The target was a DUF1566 domain-containing protein from the bacterium Trinickia soli, and the sequence used may cover just one domain of it. Its binding site was a patch of strands and loops, rich in tyrosine and tryptophan and dotted with charged side chains.

Target sequence: MKQIPPLAEGEIYLGGFVNANGDVSHTILLPGDNDAATWQEQVDWAKSIGGDLPTRAELVIAYEQHRDQFQQTAYWSNTPDTDSGYSGWAWYQDFYYGRQGSHPQGYRFRARAVRRLSI

The starting design, a 72-residue minibinder: MIDYEKELKEMLKEMELNEMFEVVSKMSDEELEEQVKYAKIVIEHYKKNNGKPRKGVDYKEILRDMIIKFLN

Predicted starting complex, target first:
Amino acid sequence: MKQIPPLAEGEIYLGGFVNANGDVSHTILLPGDNDAATWQEQVDWAKSIGGDLPTRAELVIAYEQHRDQFQQTAYWSNTPDTDSGYSGWAWYQDFYYGRQGSHPQGYRFRARAVRRLSI
Amino acid sequence: MIDYEKELKEMLKEMELNEMFEVVSKMSDEELEEQVKYAKIVIEHYKKNNGKPRKGVDYKEILRDMIIKFLN
């Protein structure tokens, strides 16, 4: 029998993640789909509703298994670009073509938020 | 006066993205100005990287991803 955490109304379970230390967390997609805004605005918005922007890995799961819960456009991840020469860029997940890319943080993409529950 | 529609189309043509011209025609002047601003930054990085992808990311596809939201 599958064991997932209790979900509030409108929440969607994305998946469980196990890190190299064996720590397990559950990622839960929160209700709400914020209109296009800068990366920092979306970071702040996600926190304001009690969550965080998804990781790149969480967005891959969302694209593969929950595509119908997103508009067919790009969504910001929580991950800034750390390469030399890319300060002020961040990673996004496109829900039309399904690719990930990096883009200047001042551009406006949509966002959804997640919460994470450690076991 | 800057003609942002013409400027964006020229940038897309340079990047061999002519098929996106119809999407450009659907944008407002405010939207066009934003796309031109950020397309310039993306193309600048493309050129600095000698037209090659970085970490599997093709800069032409970034341009496609940024404007696809205007497709009906």

The binder's third helix lay against target residues His103, Pro104 and Tyr107 and reached across to Tyr86 and Trp89. The loop after it met the target's Asp81 and Asp83, and the fourth helix covered an area that included Tyr92, Asp94, Tyr96, Tyr97 and Arg99.

At each step, a script made one mutation in the current lead, meaning the best design so far. All structures and changes in binding described here were computed, not measured.

The first step changed binder Tyr59 to Ala, which conferred greatly diminished predicted binding compared with the starting design. From the fourth helix, the tyrosine had hydrogen-bonded to target Tyr86, whereas alanine made no lasting contact. The binder also shifted, losing the contact between its Ile62 and target His103 and the hydrogen bond from its Lys69 to target Tyr107. Tyr59 may therefore have helped seat the whole helix.

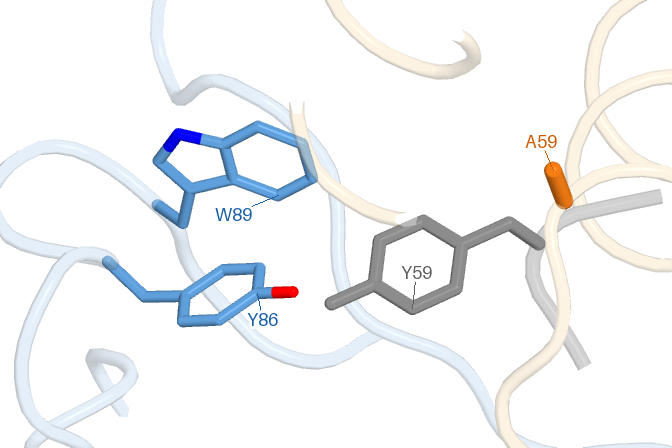
Binder Tyr59 to Ala, with the old side chain in gray, the new one in orange, and target Tyr86 and Trp89 in blue. Each close-up shows one of several predicted models, with close polar atoms joined by dashes; the discussion ignores those that don't recur across predictions.

With His45 to Pro applied in the binder's third helix, modelled binding was sharply reduced. Proline still rested against target Tyr86 and Trp89, but the histidine's hydrogen bond to the backbone of target Gly85 was gone. Proline also lacks the backbone NH that helps hold a helix together, so strain may have added to the cost.

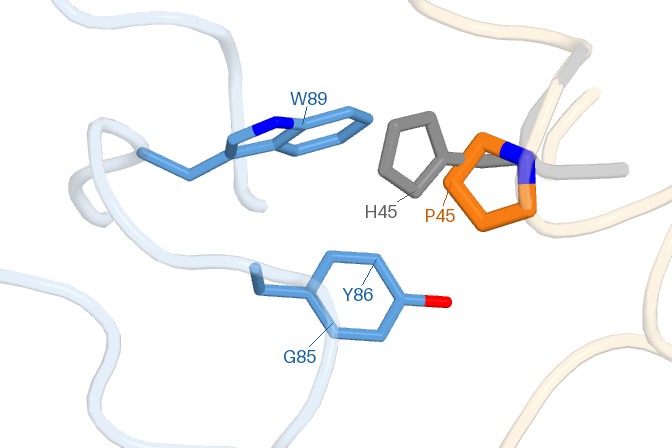
Binder His45 to Pro, beside target Gly85, Tyr86 and Trp89.

When Leu71 to Met was applied near the end of the binder's fourth helix, binding was expected to persist about unchanged. Both side chains lay against target Tyr96, and one flexible, nonpolar residue apparently served as well as the other. The starting design remained the current lead.

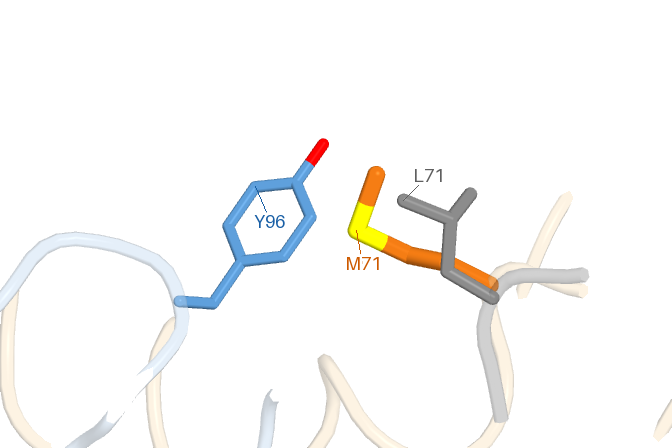
Binder Leu71 to Met, next to target Tyr96.

Per the model, Tyr38 to Trp in the binder's third helix boosted affinity, and this design became the current lead. The tyrosine had touched target His103, Pro104, Gly106 and Tyr107 and hydrogen-bonded to the Gly106 backbone. Tryptophan stayed against Pro104, Gly106 and Tyr107 but gave up both His103 and the hydrogen bond. Its broader ring may have fitted this stretch more snugly, though the contacts alone did not explain the gain.

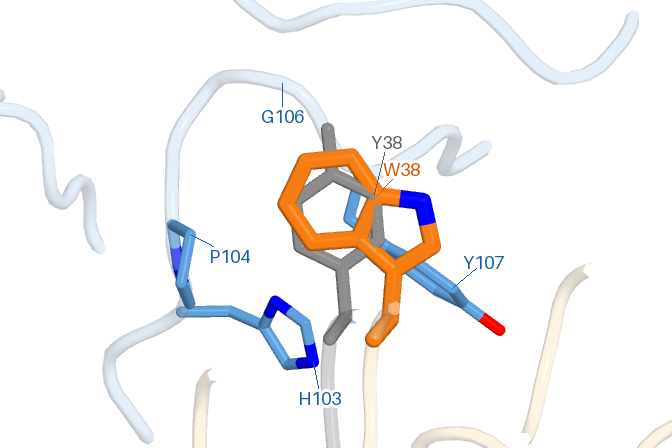
Binder Tyr38 to Trp, with target His103, Pro104, Gly106 and Tyr107.

Judged against the new lead, Glu34 to Ala in the same helix left predicted binding much weaker. The glutamate had formed a salt bridge with target Arg108 in the starting design, but in the current lead it only grazed that residue. Alanine had no consistent partner at all. So faint a contact hardly accounted for the loss, although charge attraction acts at a distance and may still have mattered.

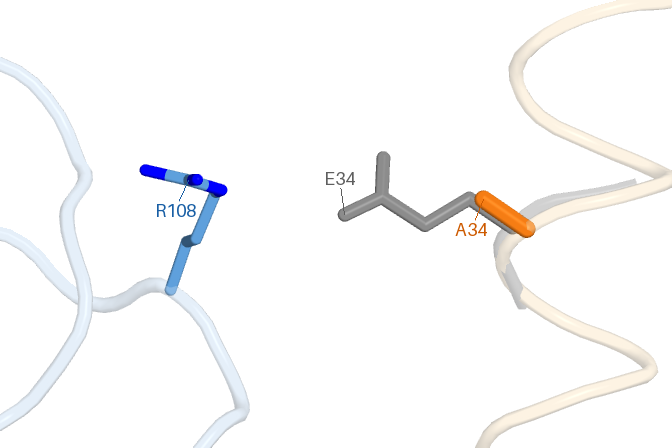
Binder Glu34 to Ala, near target Arg108.

With Arg64 to Val in the binder's fourth helix, computed binding was roughly maintained. Valine leaned on target Tyr97 as arginine had, which suggested that this contact needed neither a long side chain nor a positive charge. Since nothing was gained, the current lead kept its arginine.

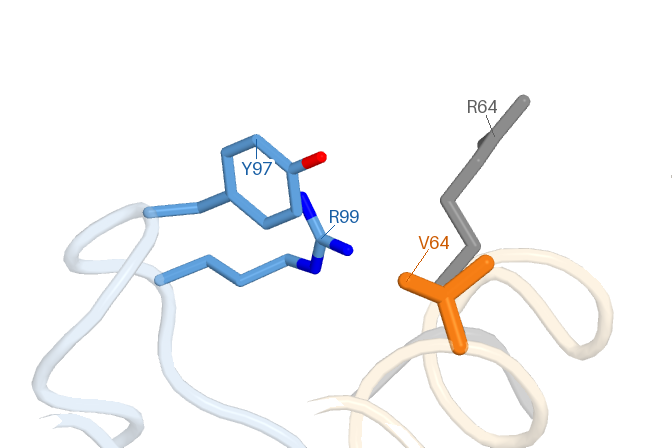
Binder Arg64 to Val, with target Tyr97 and Arg99.

When the next step changed binder Ile68 to Leu, one helical turn along, the hold on the target was predicted to weaken. Both residues sat against target Tyr96 and Tyr97, so no lost partner explained the result. The two are isomers that differ in where they branch, and isoleucine's shape may simply have suited the pair of rings better.

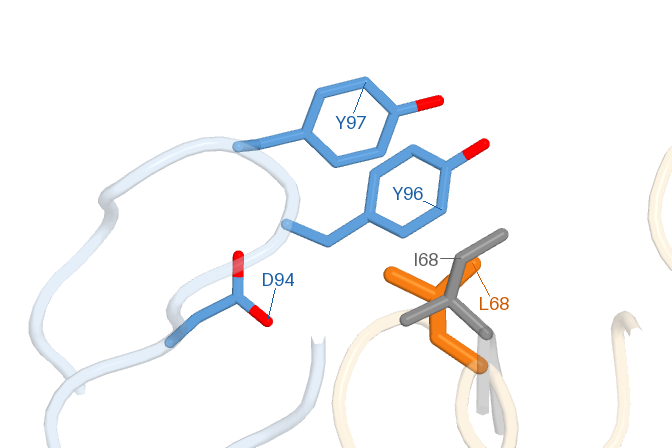
Binder Ile68 to Leu, beside target Asp94, Tyr96 and Tyr97.

According to the model, binder Leu71 to Phe lowered affinity. Leucine had touched only target Tyr96, while phenylalanine reached Tyr97 as well, so an extra contact was no guarantee of a better design. Given that methionine had been tolerated here, the rigid, bulkier ring was perhaps harder to accommodate than a flexible chain.

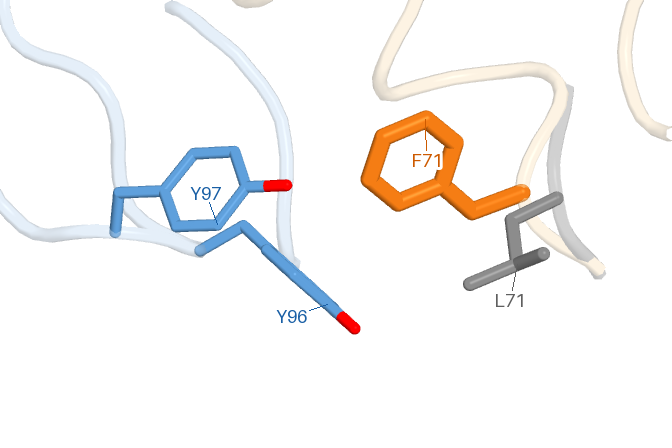
Binder Leu71 to Phe, alongside target Tyr96 and Tyr97.

Compared with the current lead, binder Ile68 to Lys brought a large drop in predicted binding. Lysine still lay along target Tyr96 and Tyr97, and binder Lys69 gained a contact with target Tyr107, but binder Leu71 came away from Tyr96. Replacing a compact hydrophobic residue with a long, charged one probably unsettled the packing at this end of the helix.

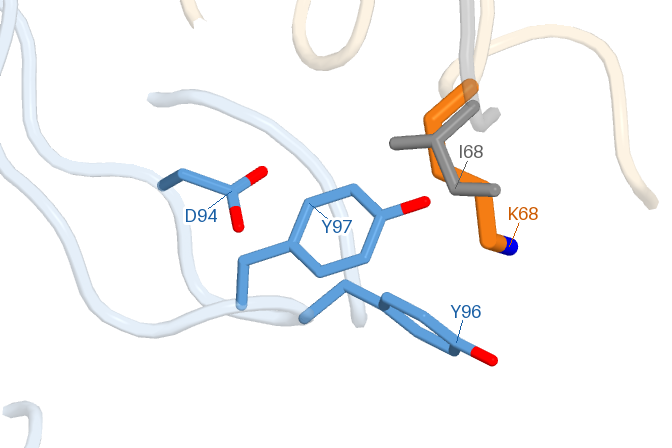
Binder Ile68 to Lys, with target Asp94, Tyr96 and Tyr97.

With binder Arg64 to Asp applied, binding was predicted to be heavily reduced. Arginine had rested on target Tyr97, but the mutant could not be placed reliably on the target, so its contacts were unknown. Because valine had been accepted here, the likelier culprit was the arrival of aspartate, which is negatively charged and poorly suited to both helices and aromatic surfaces.

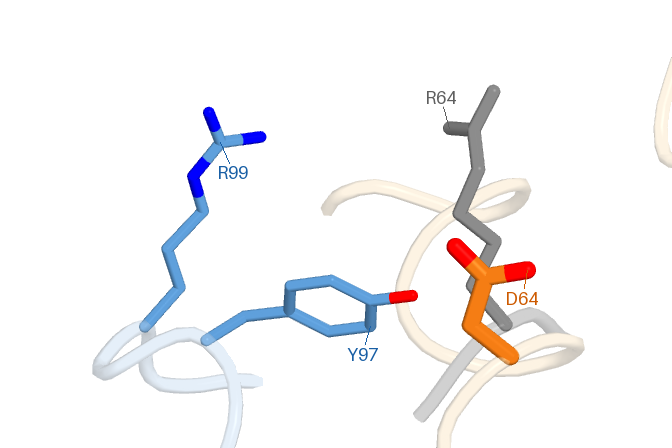
Binder Arg64 to Asp, shown with target Tyr97 and Arg99.

When Glu61 to Asn was applied in the binder's fourth helix, binding was expected to strengthen, and the mutation joined Trp38 in the current lead. Glutamate had formed a salt bridge with target Arg99. Asparagine stayed against that arginine and made a hydrogen bond instead. Binder Asp65 also paired with Arg99, so one possible reading is that a neutral amide kept a polar contact while easing repulsion between neighboring acids on the binder.

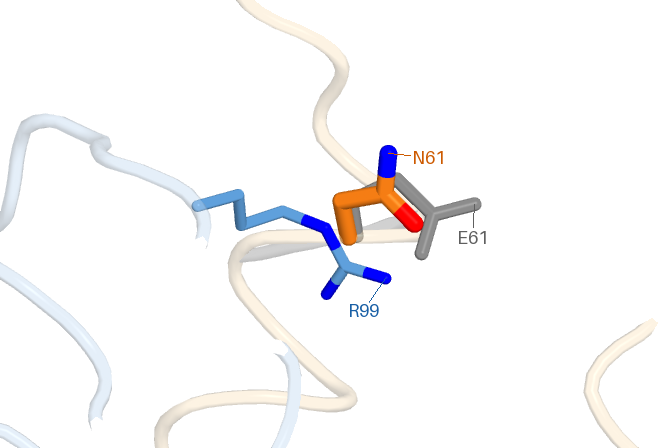
Binder Glu61 to Asn, next to target Arg99.

Binder His45 to Pro then came up again, and in the model it lowered affinity relative to the updated lead. Proline touched target Gly85, Tyr86 and Trp89 but again lacked the hydrogen bond to the Gly85 backbone. This time the binder moved: its Ile41 met target Gly88 and made a backbone hydrogen bond with Trp89, and its Trp38 reached target Gln105. Meanwhile binder Gln35 and Trp38 both let go of target Tyr107. The new contacts apparently did not make up for the old ones.

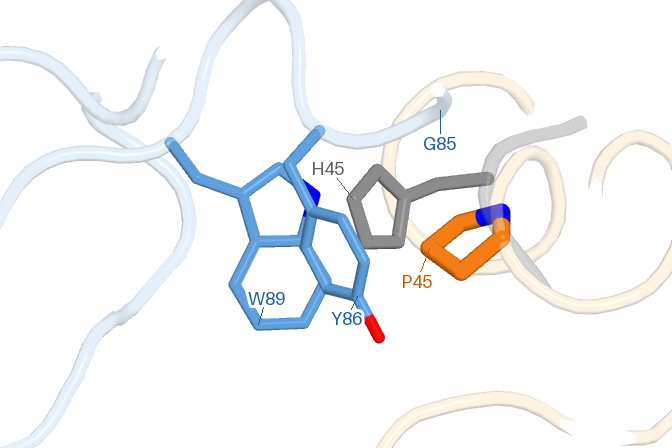
Binder His45 to Pro near target Gly85, Tyr86 and Trp89, with the old binder laid onto the new pose.

Set against the current lead, Asp65 to Tyr in the binder's fourth helix conferred far poorer predicted binding. Despite sitting near the like-charged target Asp94, the aspartate had made a hydrogen bond to target Tyr92 and a salt bridge to Arg99. Tyrosine touched all of these, plus Tyr97, but made neither polar link. Among other rearrangements, binder Asn61 stopped packing against Arg99. A large ring seemed a poor substitute for a small charge in this polar network.

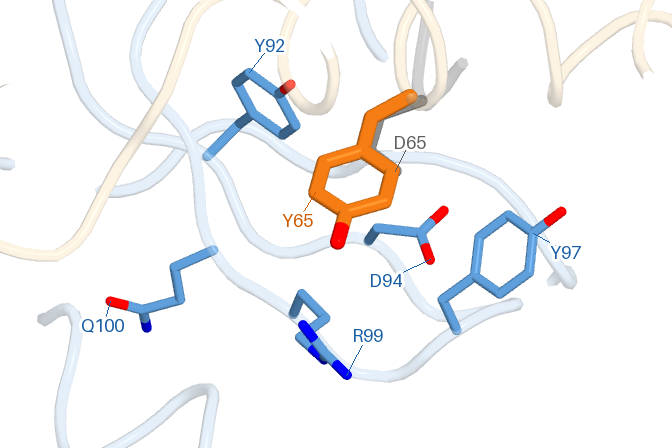
Binder Asp65 to Tyr, among target Tyr92, Asp94, Tyr97, Arg99 and Gln100.

With binder Ile68 to Glu in place, computed binding fell steeply. Glutamate kept the contact with target Tyr96, lost Tyr97 and brought its negative charge close to target Asp94. Binder Arg64 also lost Tyr97, and binder Met66 parted from target Phe109. Repulsion probably contributed, but lysine had fared badly too, which pointed to a spot that preferred a hydrophobic side chain to either charge.

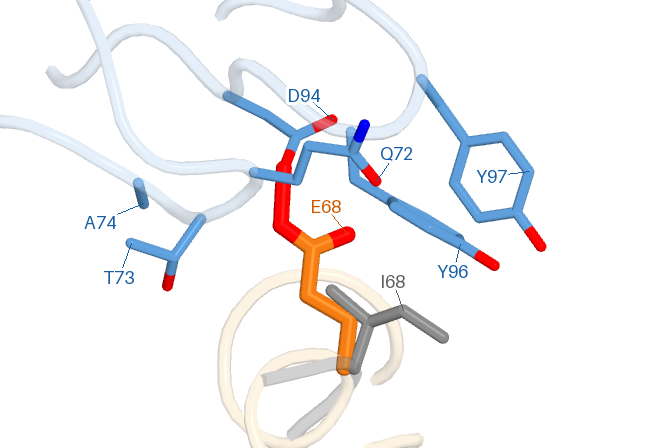
Binder Ile68 to Glu, with nearby target residues including Asp94, Tyr96 and Tyr97.

When Arg54 to Gly was applied in the loop between the binder's third and fourth helices, binding was predicted to weaken greatly. The arginine had formed salt bridges with target Asp81 and Asp83 while lying against Asp83, Tyr86 and Trp91. Glycine kept none of this, the binder changed position, and its Val57 slipped off Trp91. Arginine appeared well matched to this corner, offering a positive tip to the acids and a long stem to the rings.

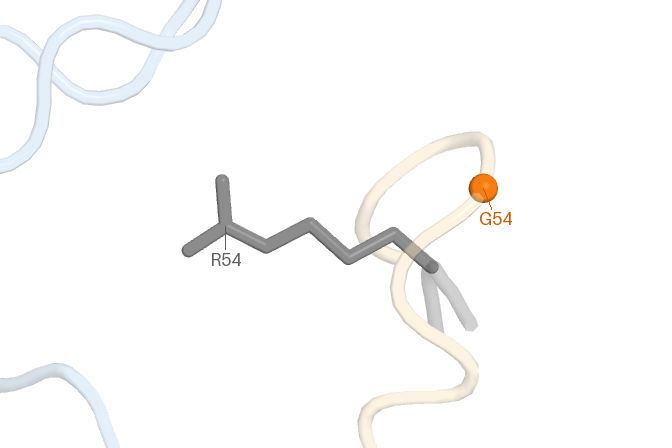
Binder Arg54 to Gly, with the old binder laid onto the new pose and no target residue close enough to be drawn.

Per the model, binder Asp65 to Ser lowered affinity. Serine preserved the hydrogen bond to target Tyr92 and replaced the like-charge encounter with target Asp94 with another hydrogen bond, but it lost the salt bridge to Arg99. Both replacements at this position had given up that bridge, suggesting that it was worth more than the nearby repulsion cost. Serine's hydrogen bonds may explain why it suffered less than tyrosine.

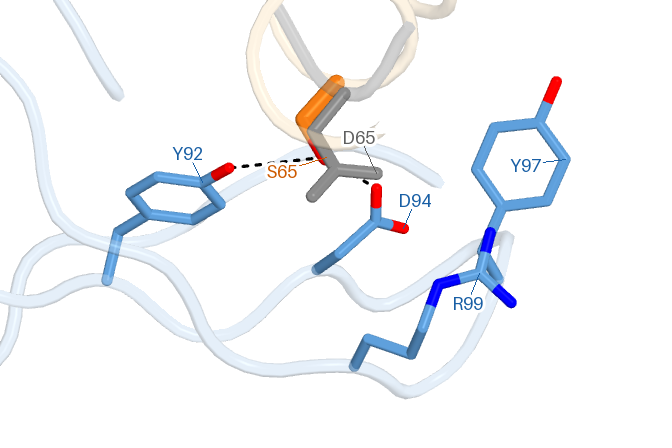
Binder Asp65 to Ser, with target Tyr92, Asp94, Tyr97 and Arg99.

Judged against the current lead, Ile62 to Ser in the binder's fourth helix diminished predicted binding. Isoleucine had pressed against target His103, whereas serine hydrogen-bonded to that histidine and to the backbone of target Ser102. Surrounding contacts were reshuffled: binder Val42 moved from His103 to Pro104, binder Tyr59 settled against Tyr86 and Trp89, and binder Arg54 lost Trp91. Polar groups must shed water to pair up, so the new bonds may not have repaid the lost nonpolar packing.

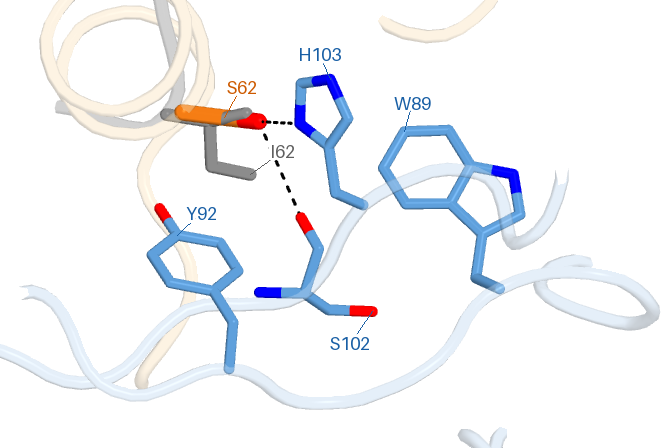
Binder Ile62 to Ser, near target Trp89, Tyr92, Ser102 and His103.

With Gln35 to Phe applied in the binder's third helix, modelled binding was essentially maintained, and the mutation was not kept. Glutamine had touched and hydrogen-bonded to target Tyr107, while phenylalanine found no stable partner. Among the changes elsewhere, binder Arg54 lost some packing, binder Lys55 gained a salt bridge to target Asp83, and binder Ile41 met target Pro104. Either the glutamine contributed little or those gains offset its loss.

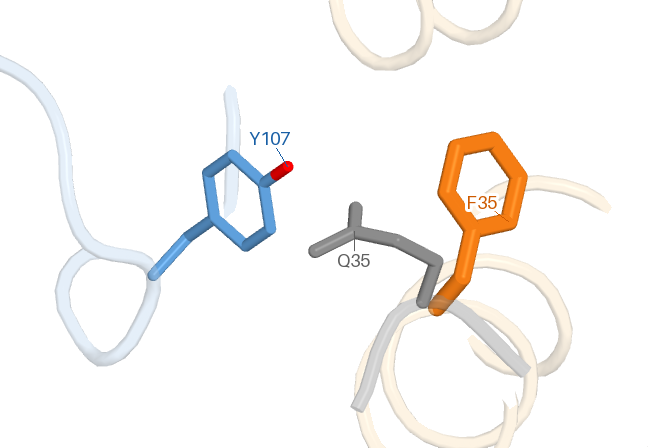
Binder Gln35 to Phe, shown with target Tyr107.

When Met66 to Gln was applied in the binder's fourth helix, binding was expected to stay about the same, so the current lead stood. Like methionine, glutamine lay against target His103 and Tyr107 and kept a backbone hydrogen bond to Tyr107. It lost target Phe109 but added a hydrogen bond to His103, while binder Lys69 lost its own to Tyr107. With side chains of similar length, these trades seemed to cancel out.

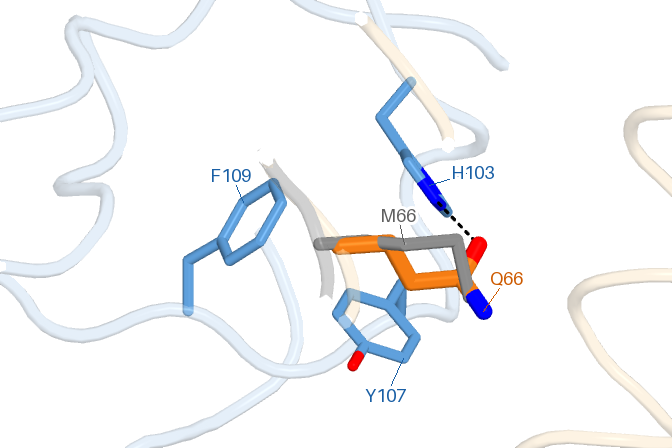
Binder Met66 to Gln, beside target His103, Tyr107 and Phe109.

The best design overall carried two mutations, Tyr38 to Trp and Glu61 to Asn. It was predicted to bind far better than the starting design, and its interface was modelled with confidence.

Final sequence: MIDYEKELKEMLKEMELNEMFEVVSKMSDEELEEQVKWAKIVIEHYKKNNGKPRKGVDYKNILRDMIIKFLN

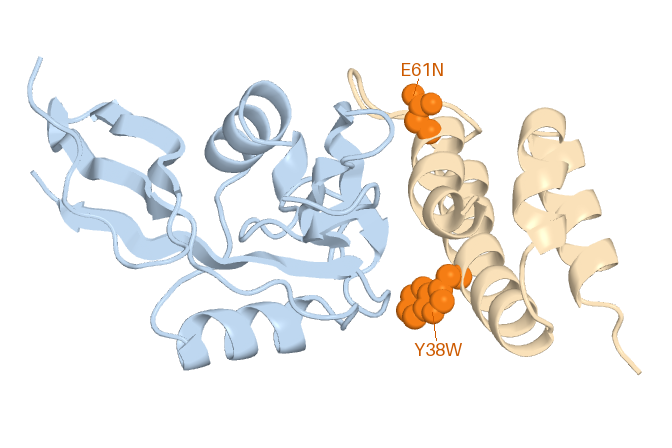
The whole final complex, with the target in pale blue, the binder in pale orange, and the changed side chains, Trp38 and Asn61, as orange spheres.

Taken together, the predictions favored a binder that covered this target's rings with well-fitted side chains and met its charges at specific points. On the polar side, that meant binder Arg54 for target Asp81 and Asp83, and binder Asp65 for target Tyr92 and Arg99, with a neutral Asn61 alongside. They also favored keeping binder Tyr59 and His45 for their hydrogen bonds to target Tyr86 and Gly85, and binder Glu34 near target Arg108, although its role was less clear.

For packing, the preferred binder residues were a broad aromatic Trp38 against target Pro104, Gly106 and Tyr107, a hydrophobic Ile62 on target His103, and Ile68 on target Tyr96 and Tyr97, where even leucine fell short. There was more freedom at binder positions 35, 64, 66 and 71, which tolerated Phe, Val, Gln and Met, respectively.

The predictions argued against proline at binder position 45, either charge at 68, aspartate at 64, bulky rings at 65 or 71, and trimming 34, 54, 59, 62 or 65 to a smaller residue. Extra contacts alone were a poor guide to predicted affinity, which seemed to depend more on matching each side chain's shape and charge to its patch of the target.